The nanobody covered a patch of the bacterial acetolactate synthase small subunit where a helix lies beside the edge of a beta sheet. The surface was rich in charged side chains, many of them acidic, with leucines and isoleucines set among them.

Target sequence: MSPTLHENLRPNKAIIRDAKRPVLRLLVRNHPGVMSHVCGLFARRAFNMEAILCLPVEDGEKSVILLLVDEDERLEQVIRQLEKLEDVLDITQEEDGHEAFEAMAEYLAAR

Starting nanobody: DVQLVESGGGLVQPGGSLRLSCAASESSSRPLMLAWYRQGPGEQRELVAVIKYAGGPTYADSVKGRFTISRDNAKNMVYLLMSNLRPEDTAVYYCNRRDFPPWGQGTQVTVSS

All structures and binding effects here were computed, not measured, and may be mistaken. Residues are numbered sequentially along each chain, without an antibody numbering scheme.

At the start, the binder's CDR1 loop ran along the sheet's edge, with R30 and L32 pairing backbone to backbone with target Q93 and I91. CDR2 met the target helix around E83, while CDR3 reached target L27 and D90. Each mutant carried substitutions in the binder and was compared with the template, the best design up to that point.

## Mutant 1

With R30K, P31I and A54V, predicted affinity fell sharply. In the template, binder R30 formed a salt bridge with target E95, P31 grazed the strand, and A54 rested against target E76 and R80. The mutant could not be placed reliably, so its contacts offered no explanation.

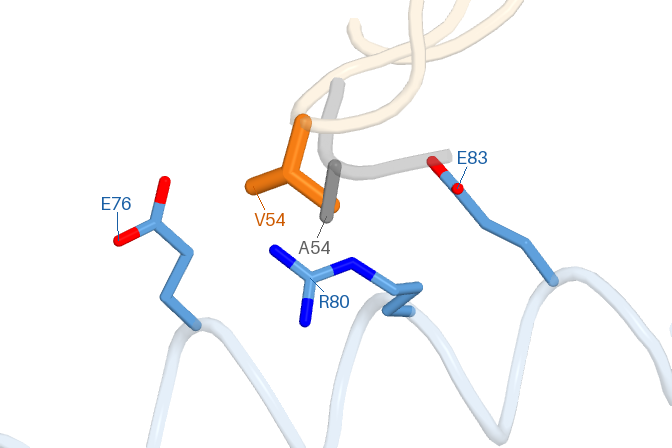
A54V beside target E76, R80 and E83, with the old side chain gray, the new one orange and target residues blue. Dashes in these pictures mark polar contacts in a single prediction; the text counts only contacts that most of the models share.

## Mutant 2

When A54Y, G56A and F100Y were introduced, the computed verdict was better binding. In CDR2, Y54 kept alanine's helix contacts and also reached target I79, while A56 made no lasting contact. In CDR3, Y100 still lay on target L27 but added packing against D90 and a hydrogen bond to R25.

Elsewhere, binder K52 gained a hydrogen bond to the backbone of target E83, binder R98 settled on target L89 near the like-charged R29, and binder Y53 left target I79. The larger ring at 54 and the hydroxyl at 100 plausibly helped, though neither was tested alone. This mutant became the template.

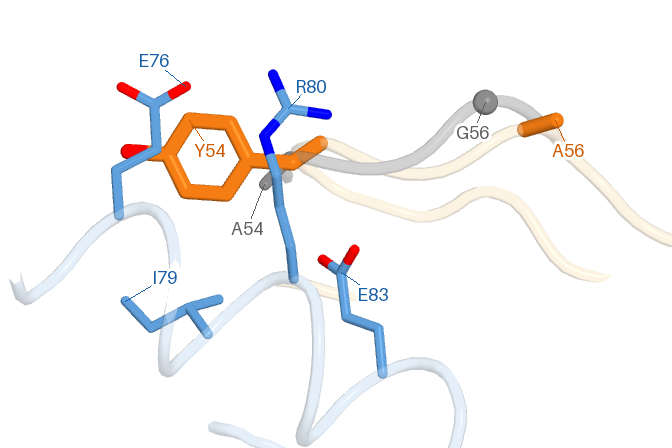
A54Y and G56A with target E76, I79, R80 and E83.

## Mutant 3

The S29K and R97A mutant had greatly diminished predicted binding. In CDR1, K29 leaned on target E94 without serine's hydrogen bond. In CDR3, alanine gave up arginine's salt bridge to target D90 and hydrogen bond to T92, probably removing an important polar anchor.

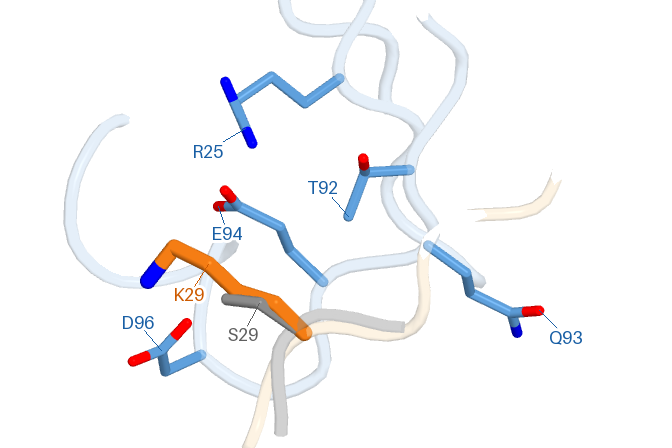
S29K with target residues including Q93, E94 and D96.

## Mutant 4

S29D and R97H made the modelled binder far less sticky. D29 hydrogen-bonded to the backbone of target E95 but put a negative charge beside E94, and binder S28 lost its bonds to target E95 and D96. H97 touched target D90 without a salt bridge, as might be expected of a shorter, mostly neutral side chain.

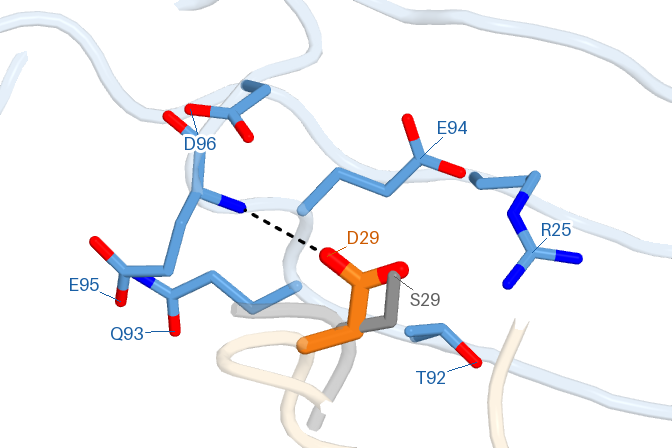
S29D with target residues including E94, E95 and D96.

## Mutant 5

After M33Y and P101Y, predicted binding moved steeply downward. Binder M33 had nestled among target E83, D90 and I91, whereas P101 only brushed target E58. No dependable pose emerged. A rigid ring may fit poorly where flexible methionine lay between helix and strand.

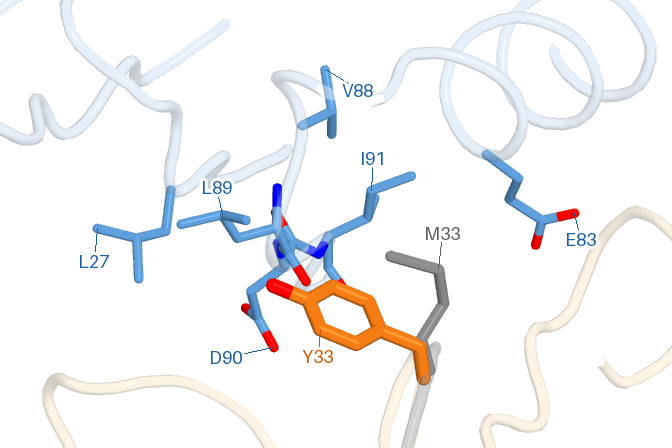
M33Y overlaid on the template's pose, near target E83, D90 and I91.

## Mutant 6

With P31D and D99F, expected affinity dropped a long way, and the binding pose was uncertain. Phenylalanine removed the charge that had paired binder D99 with target K62, while D31 introduced an acid where proline had skimmed target D90. Repulsion there was one possible cause.

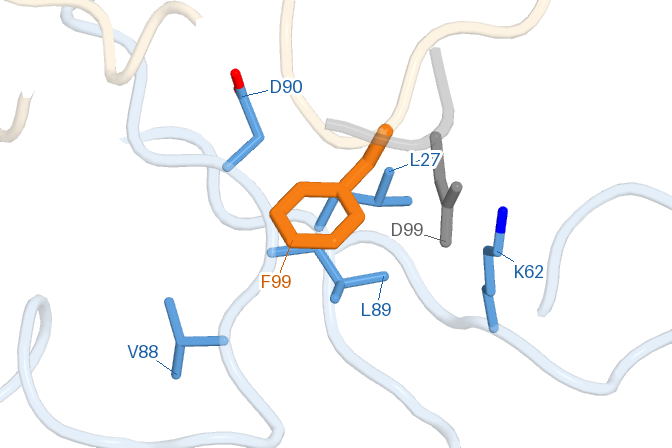
D99F overlaid on the template's pose, near target L27, K62 and L89.

## Mutant 7

For L32E and R98H, the predicted verdict was severe impairment. Binder L32 had packed against target I79 and I91, and R98 against target L89. The mutant found no convincing placement, but burying a carboxylate between isoleucines would likely be costly.

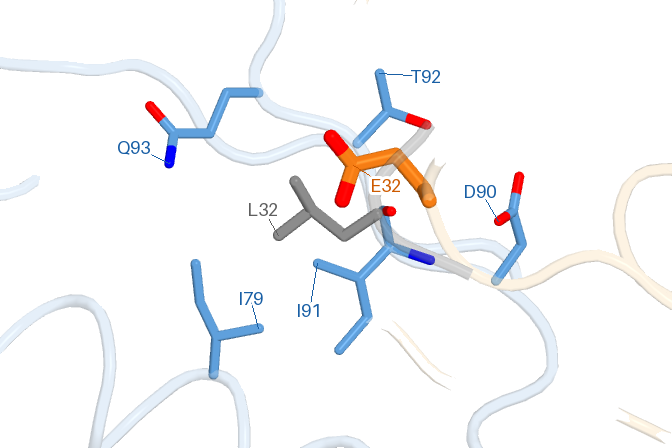
L32E with target I79 and the strand from D90 to Q93.

## Mutant 8

The Y54V and Y100L mutant showed much weaker computed binding and no trustworthy pose. Valine probably could not match the reach of binder Y54 across the helix, and leucine lacked the hydroxyl that Y100 could offer target R25.

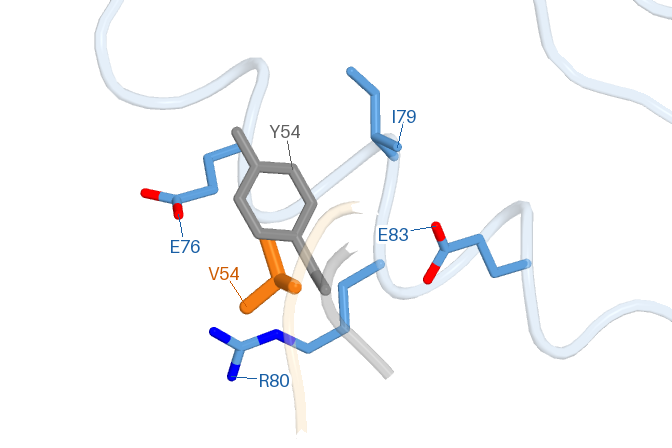
Y54V with target E76, I79, R80 and E83.

## Mutant 9

Y53G and Y54F left the binder far less sticky in the prediction. Both tyrosines had made backbone-mediated hydrogen bonds with target E83, and the new contacts could not be established. Phenylalanine kept the ring, so the cause may have been the missing hydroxyl or a CDR2 loosened by glycine.

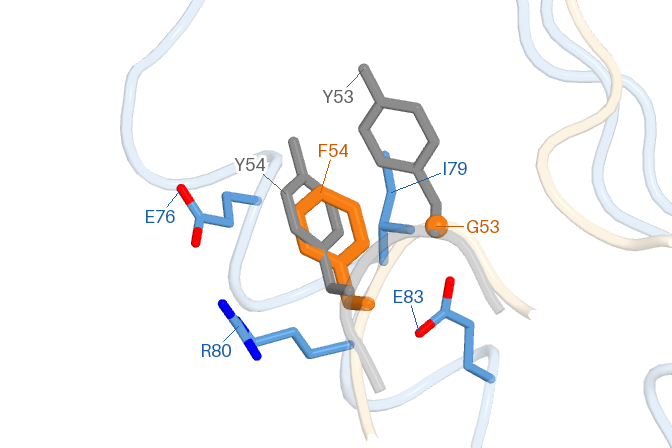
Y54F and Y53G overlaid on the template's pose, with target E76, I79, R80 and E83.

## Mutant 10

After P31L and P101Y, modelled binding moved downward. L31 gained packing on target T92, but Y101 found no steady partner. Binder R30 lost its salt bridge to target E95, and Y54 its backbone hydrogen bond with target R80, suggesting that replacing the prolines disturbed the wider fit.

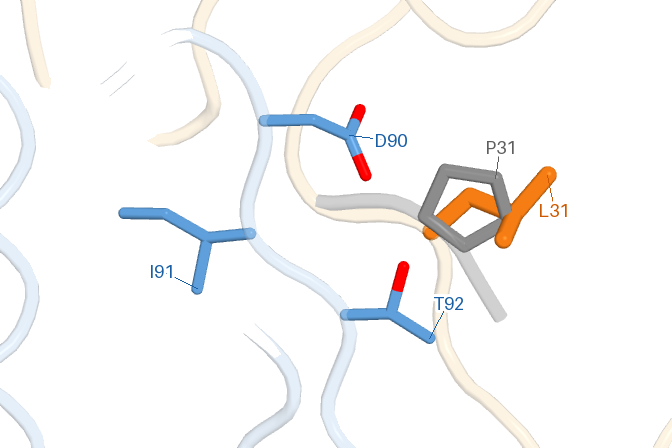
P31L with target D90, I91 and T92.

## Mutant 11

With L32S, Y54P and Y100R, predicted affinity plunged, leaving no reliable pose. Each substitution had a plausible cost. Serine offered little to target I79 and I91, proline constrained a backbone that had bonded to the helix, and arginine brought positive charge toward target R25.

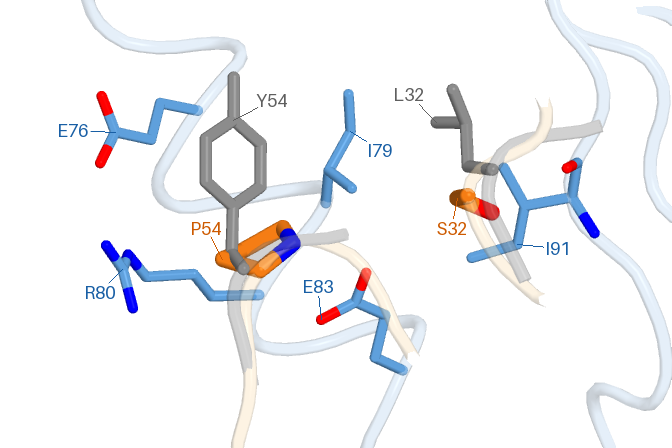
Y54P and L32S overlaid on the template's pose, near target I79, R80, E83 and I91.

## Mutant 12

When Y53A and Y54V were introduced, the computed verdict was much poorer binding. The mutant's position was unresolved, but CDR2 had shed the ring that covered target E76, I79 and R80. Valine at 54 again fared badly, though always alongside other substitutions.

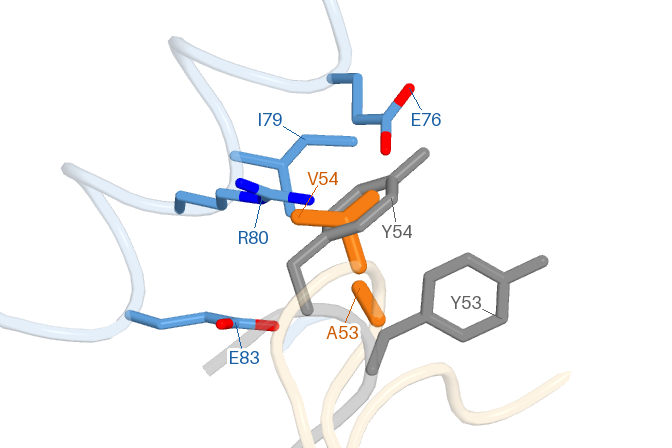
Y54V and Y53A with target E76, I79, R80 and E83.

## Mutant 13

The R30W and Y53G mutant had sharply reduced predicted binding and could not be docked with confidence. Tryptophan could not reproduce the salt bridge from binder R30 to target E95, and glycine may have made CDR2 too flexible beside target E83.

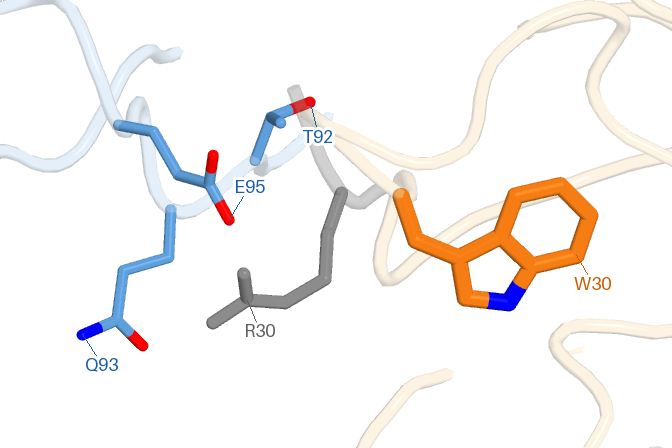
R30W with target T92, Q93 and E95.

## Mutant 14

G55I and P101T made the modelled binder stickier. I55 retained glycine's backbone hydrogen bond to target E83 and added packing against R80, E83 and K84. Although charged at their tips, these residues have hydrocarbon stems that can suit isoleucine.

T101 had no stable contact, and binder R97 lost its packing on target D90 while keeping the salt bridge. I55 was thus the likelier contributor, though it was not isolated. Both substitutions entered the template.

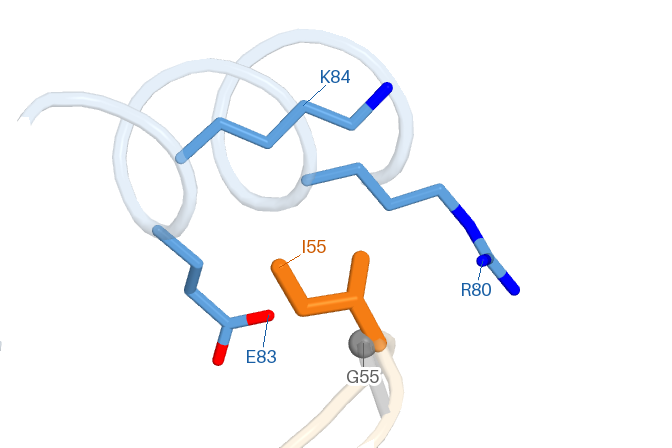
G55I with target R80, E83 and K84.

## Mutant 15

After K52E, I55R and R97H, computed binding moved far downward, with no credible pose. Charge offered a possible explanation: binder E52 would sit near target E83, and R55 near target R80 and K84. Histidine at 97 had already failed once to keep the salt bridge to target D90.

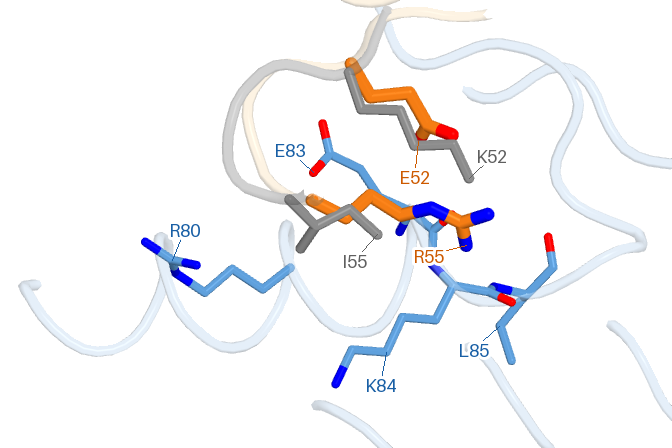
I55R and K52E overlaid on the template's pose, with target R80, E83, K84 and L85.

## Mutant 16

With Y53S and D99G, predicted affinity rose. S53 preserved the backbone hydrogen bond to target E83, and neighbouring Y54 now packed on that glutamate too. G99 traded aspartate's packing and salt bridge with target K62 for a backbone hydrogen bond, while binder T101 gained a hydrogen bond to target E58. Smaller side chains may have let the loops settle more comfortably. Both substitutions were carried forward.

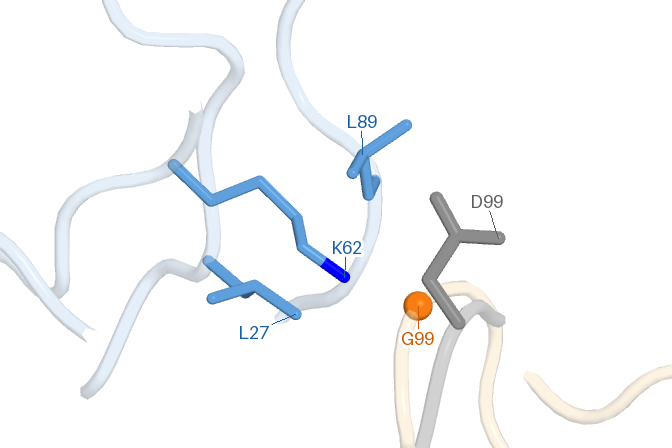
D99G with target L27, K62 and L89.

## Mutant 17

For R30F and Y54S, the modelled verdict was a large loss of binding. F30 kept the backbone pairing with target Q93 but lost the salt bridge to E95. S54 packed only on target R80, giving up tyrosine's broad cover of the helix. Binder S53 gained a hydrogen bond to target E83 as I55 lost its own.

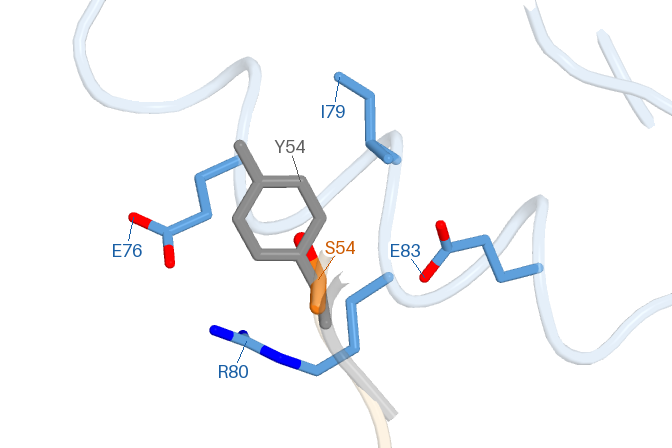
Y54S with target E76, I79, R80 and E83.

## Mutant 18

The S53D, Y54D and Y100F mutant was predicted to bind far more weakly, and its pose remained unsettled. The aspartates probably met repulsion from target E76 and E83, while F100 lacked a hydroxyl to bond with target R25.

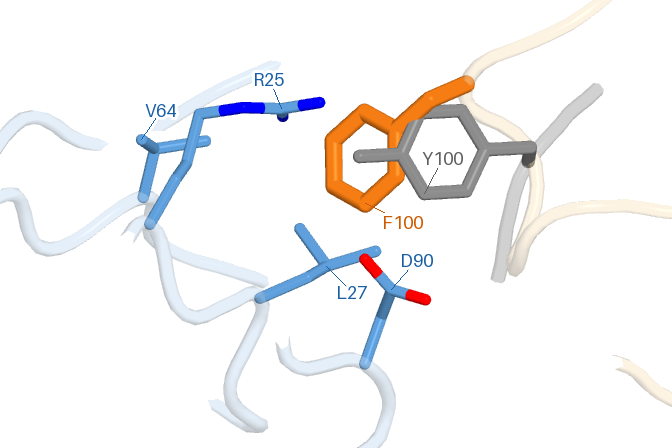
Y100F overlaid on the template's pose, with target R25, L27, V64 and D90.

## Mutant 19

R30K, L32I and G99M rendered the binder much less sticky in the computation. K30 and I32 kept their backbone pairing, but lysine missed the salt bridge to target E95, and isoleucine exchanged target I79 for T92. M99 spread over target R25, L26, L27, V64 and D90, while binder R97 lost its bonds to target D90 and T92. Methionine may have gained its packing by displacing that arginine.

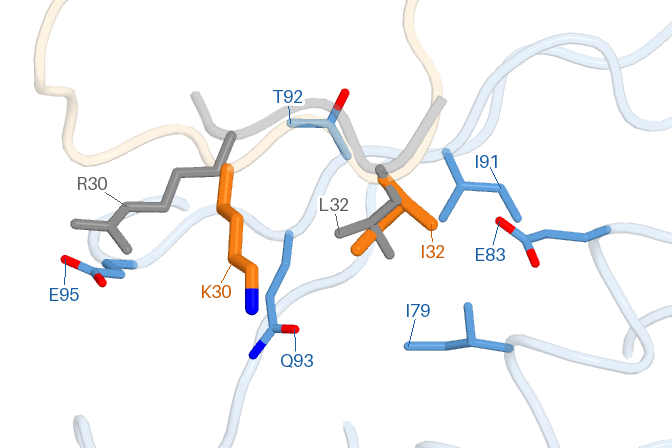
L32I and R30K with target residues including I79, I91, T92 and E95.

## What the predictions favored

Mutant 16 was the best design overall, with predicted binding far better than at the start. It carried Y53S, A54Y, G55I, G56A, D99G, F100Y and P101T.

Final nanobody: DVQLVESGGGLVQPGGSLRLSCAASESSSRPLMLAWYRQGPGEQRELVAVIKSYIAPTYADSVKGRFTISRDNAKNMVYLLMSNLRPEDTAVYYCNRRGYTPWGQGTQVTVSS

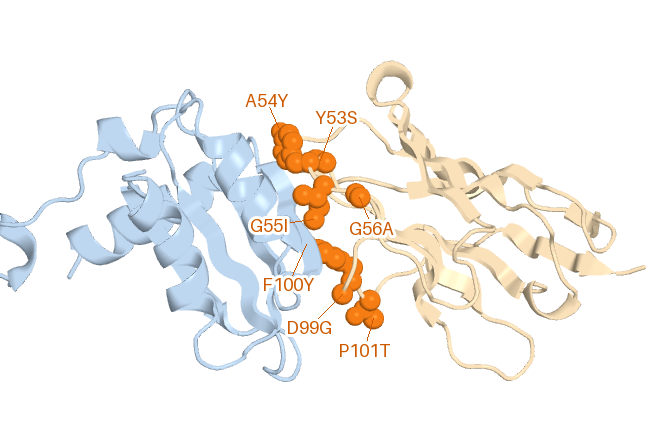
The final complex, with the target pale blue, the binder pale orange and side chains that differ from the start as orange spheres.

Along the sheet's edge, the predictions favored keeping CDR1 intact, with binder S28, R30 and L32 paired to the target backbone. Binder S29 and R30 supplied polar partners for target E94 and E95, while L32 and M33 provided hydrophobic packing around target I91.

On the helix, they favored broad cover from tyrosine at binder position 54 and isoleucine at 55, with K52 and a small S53 engaging target E83. In CDR3, they favored arginine at 97 for target D90, tyrosine at 100 for target L27 and R25, and compact G99 and T101 for target K62 and E58.

Because substitutions always came in groups, the warnings are inferences. The predictions argued against acids facing the target's acidic patches, polar residues at binder position 32, shrinking Y54, replacing R30 or R97, and adding bulk at 33 or 99. Extra packing tended to be favored when the salt bridges to target D90 and E95 survived alongside it.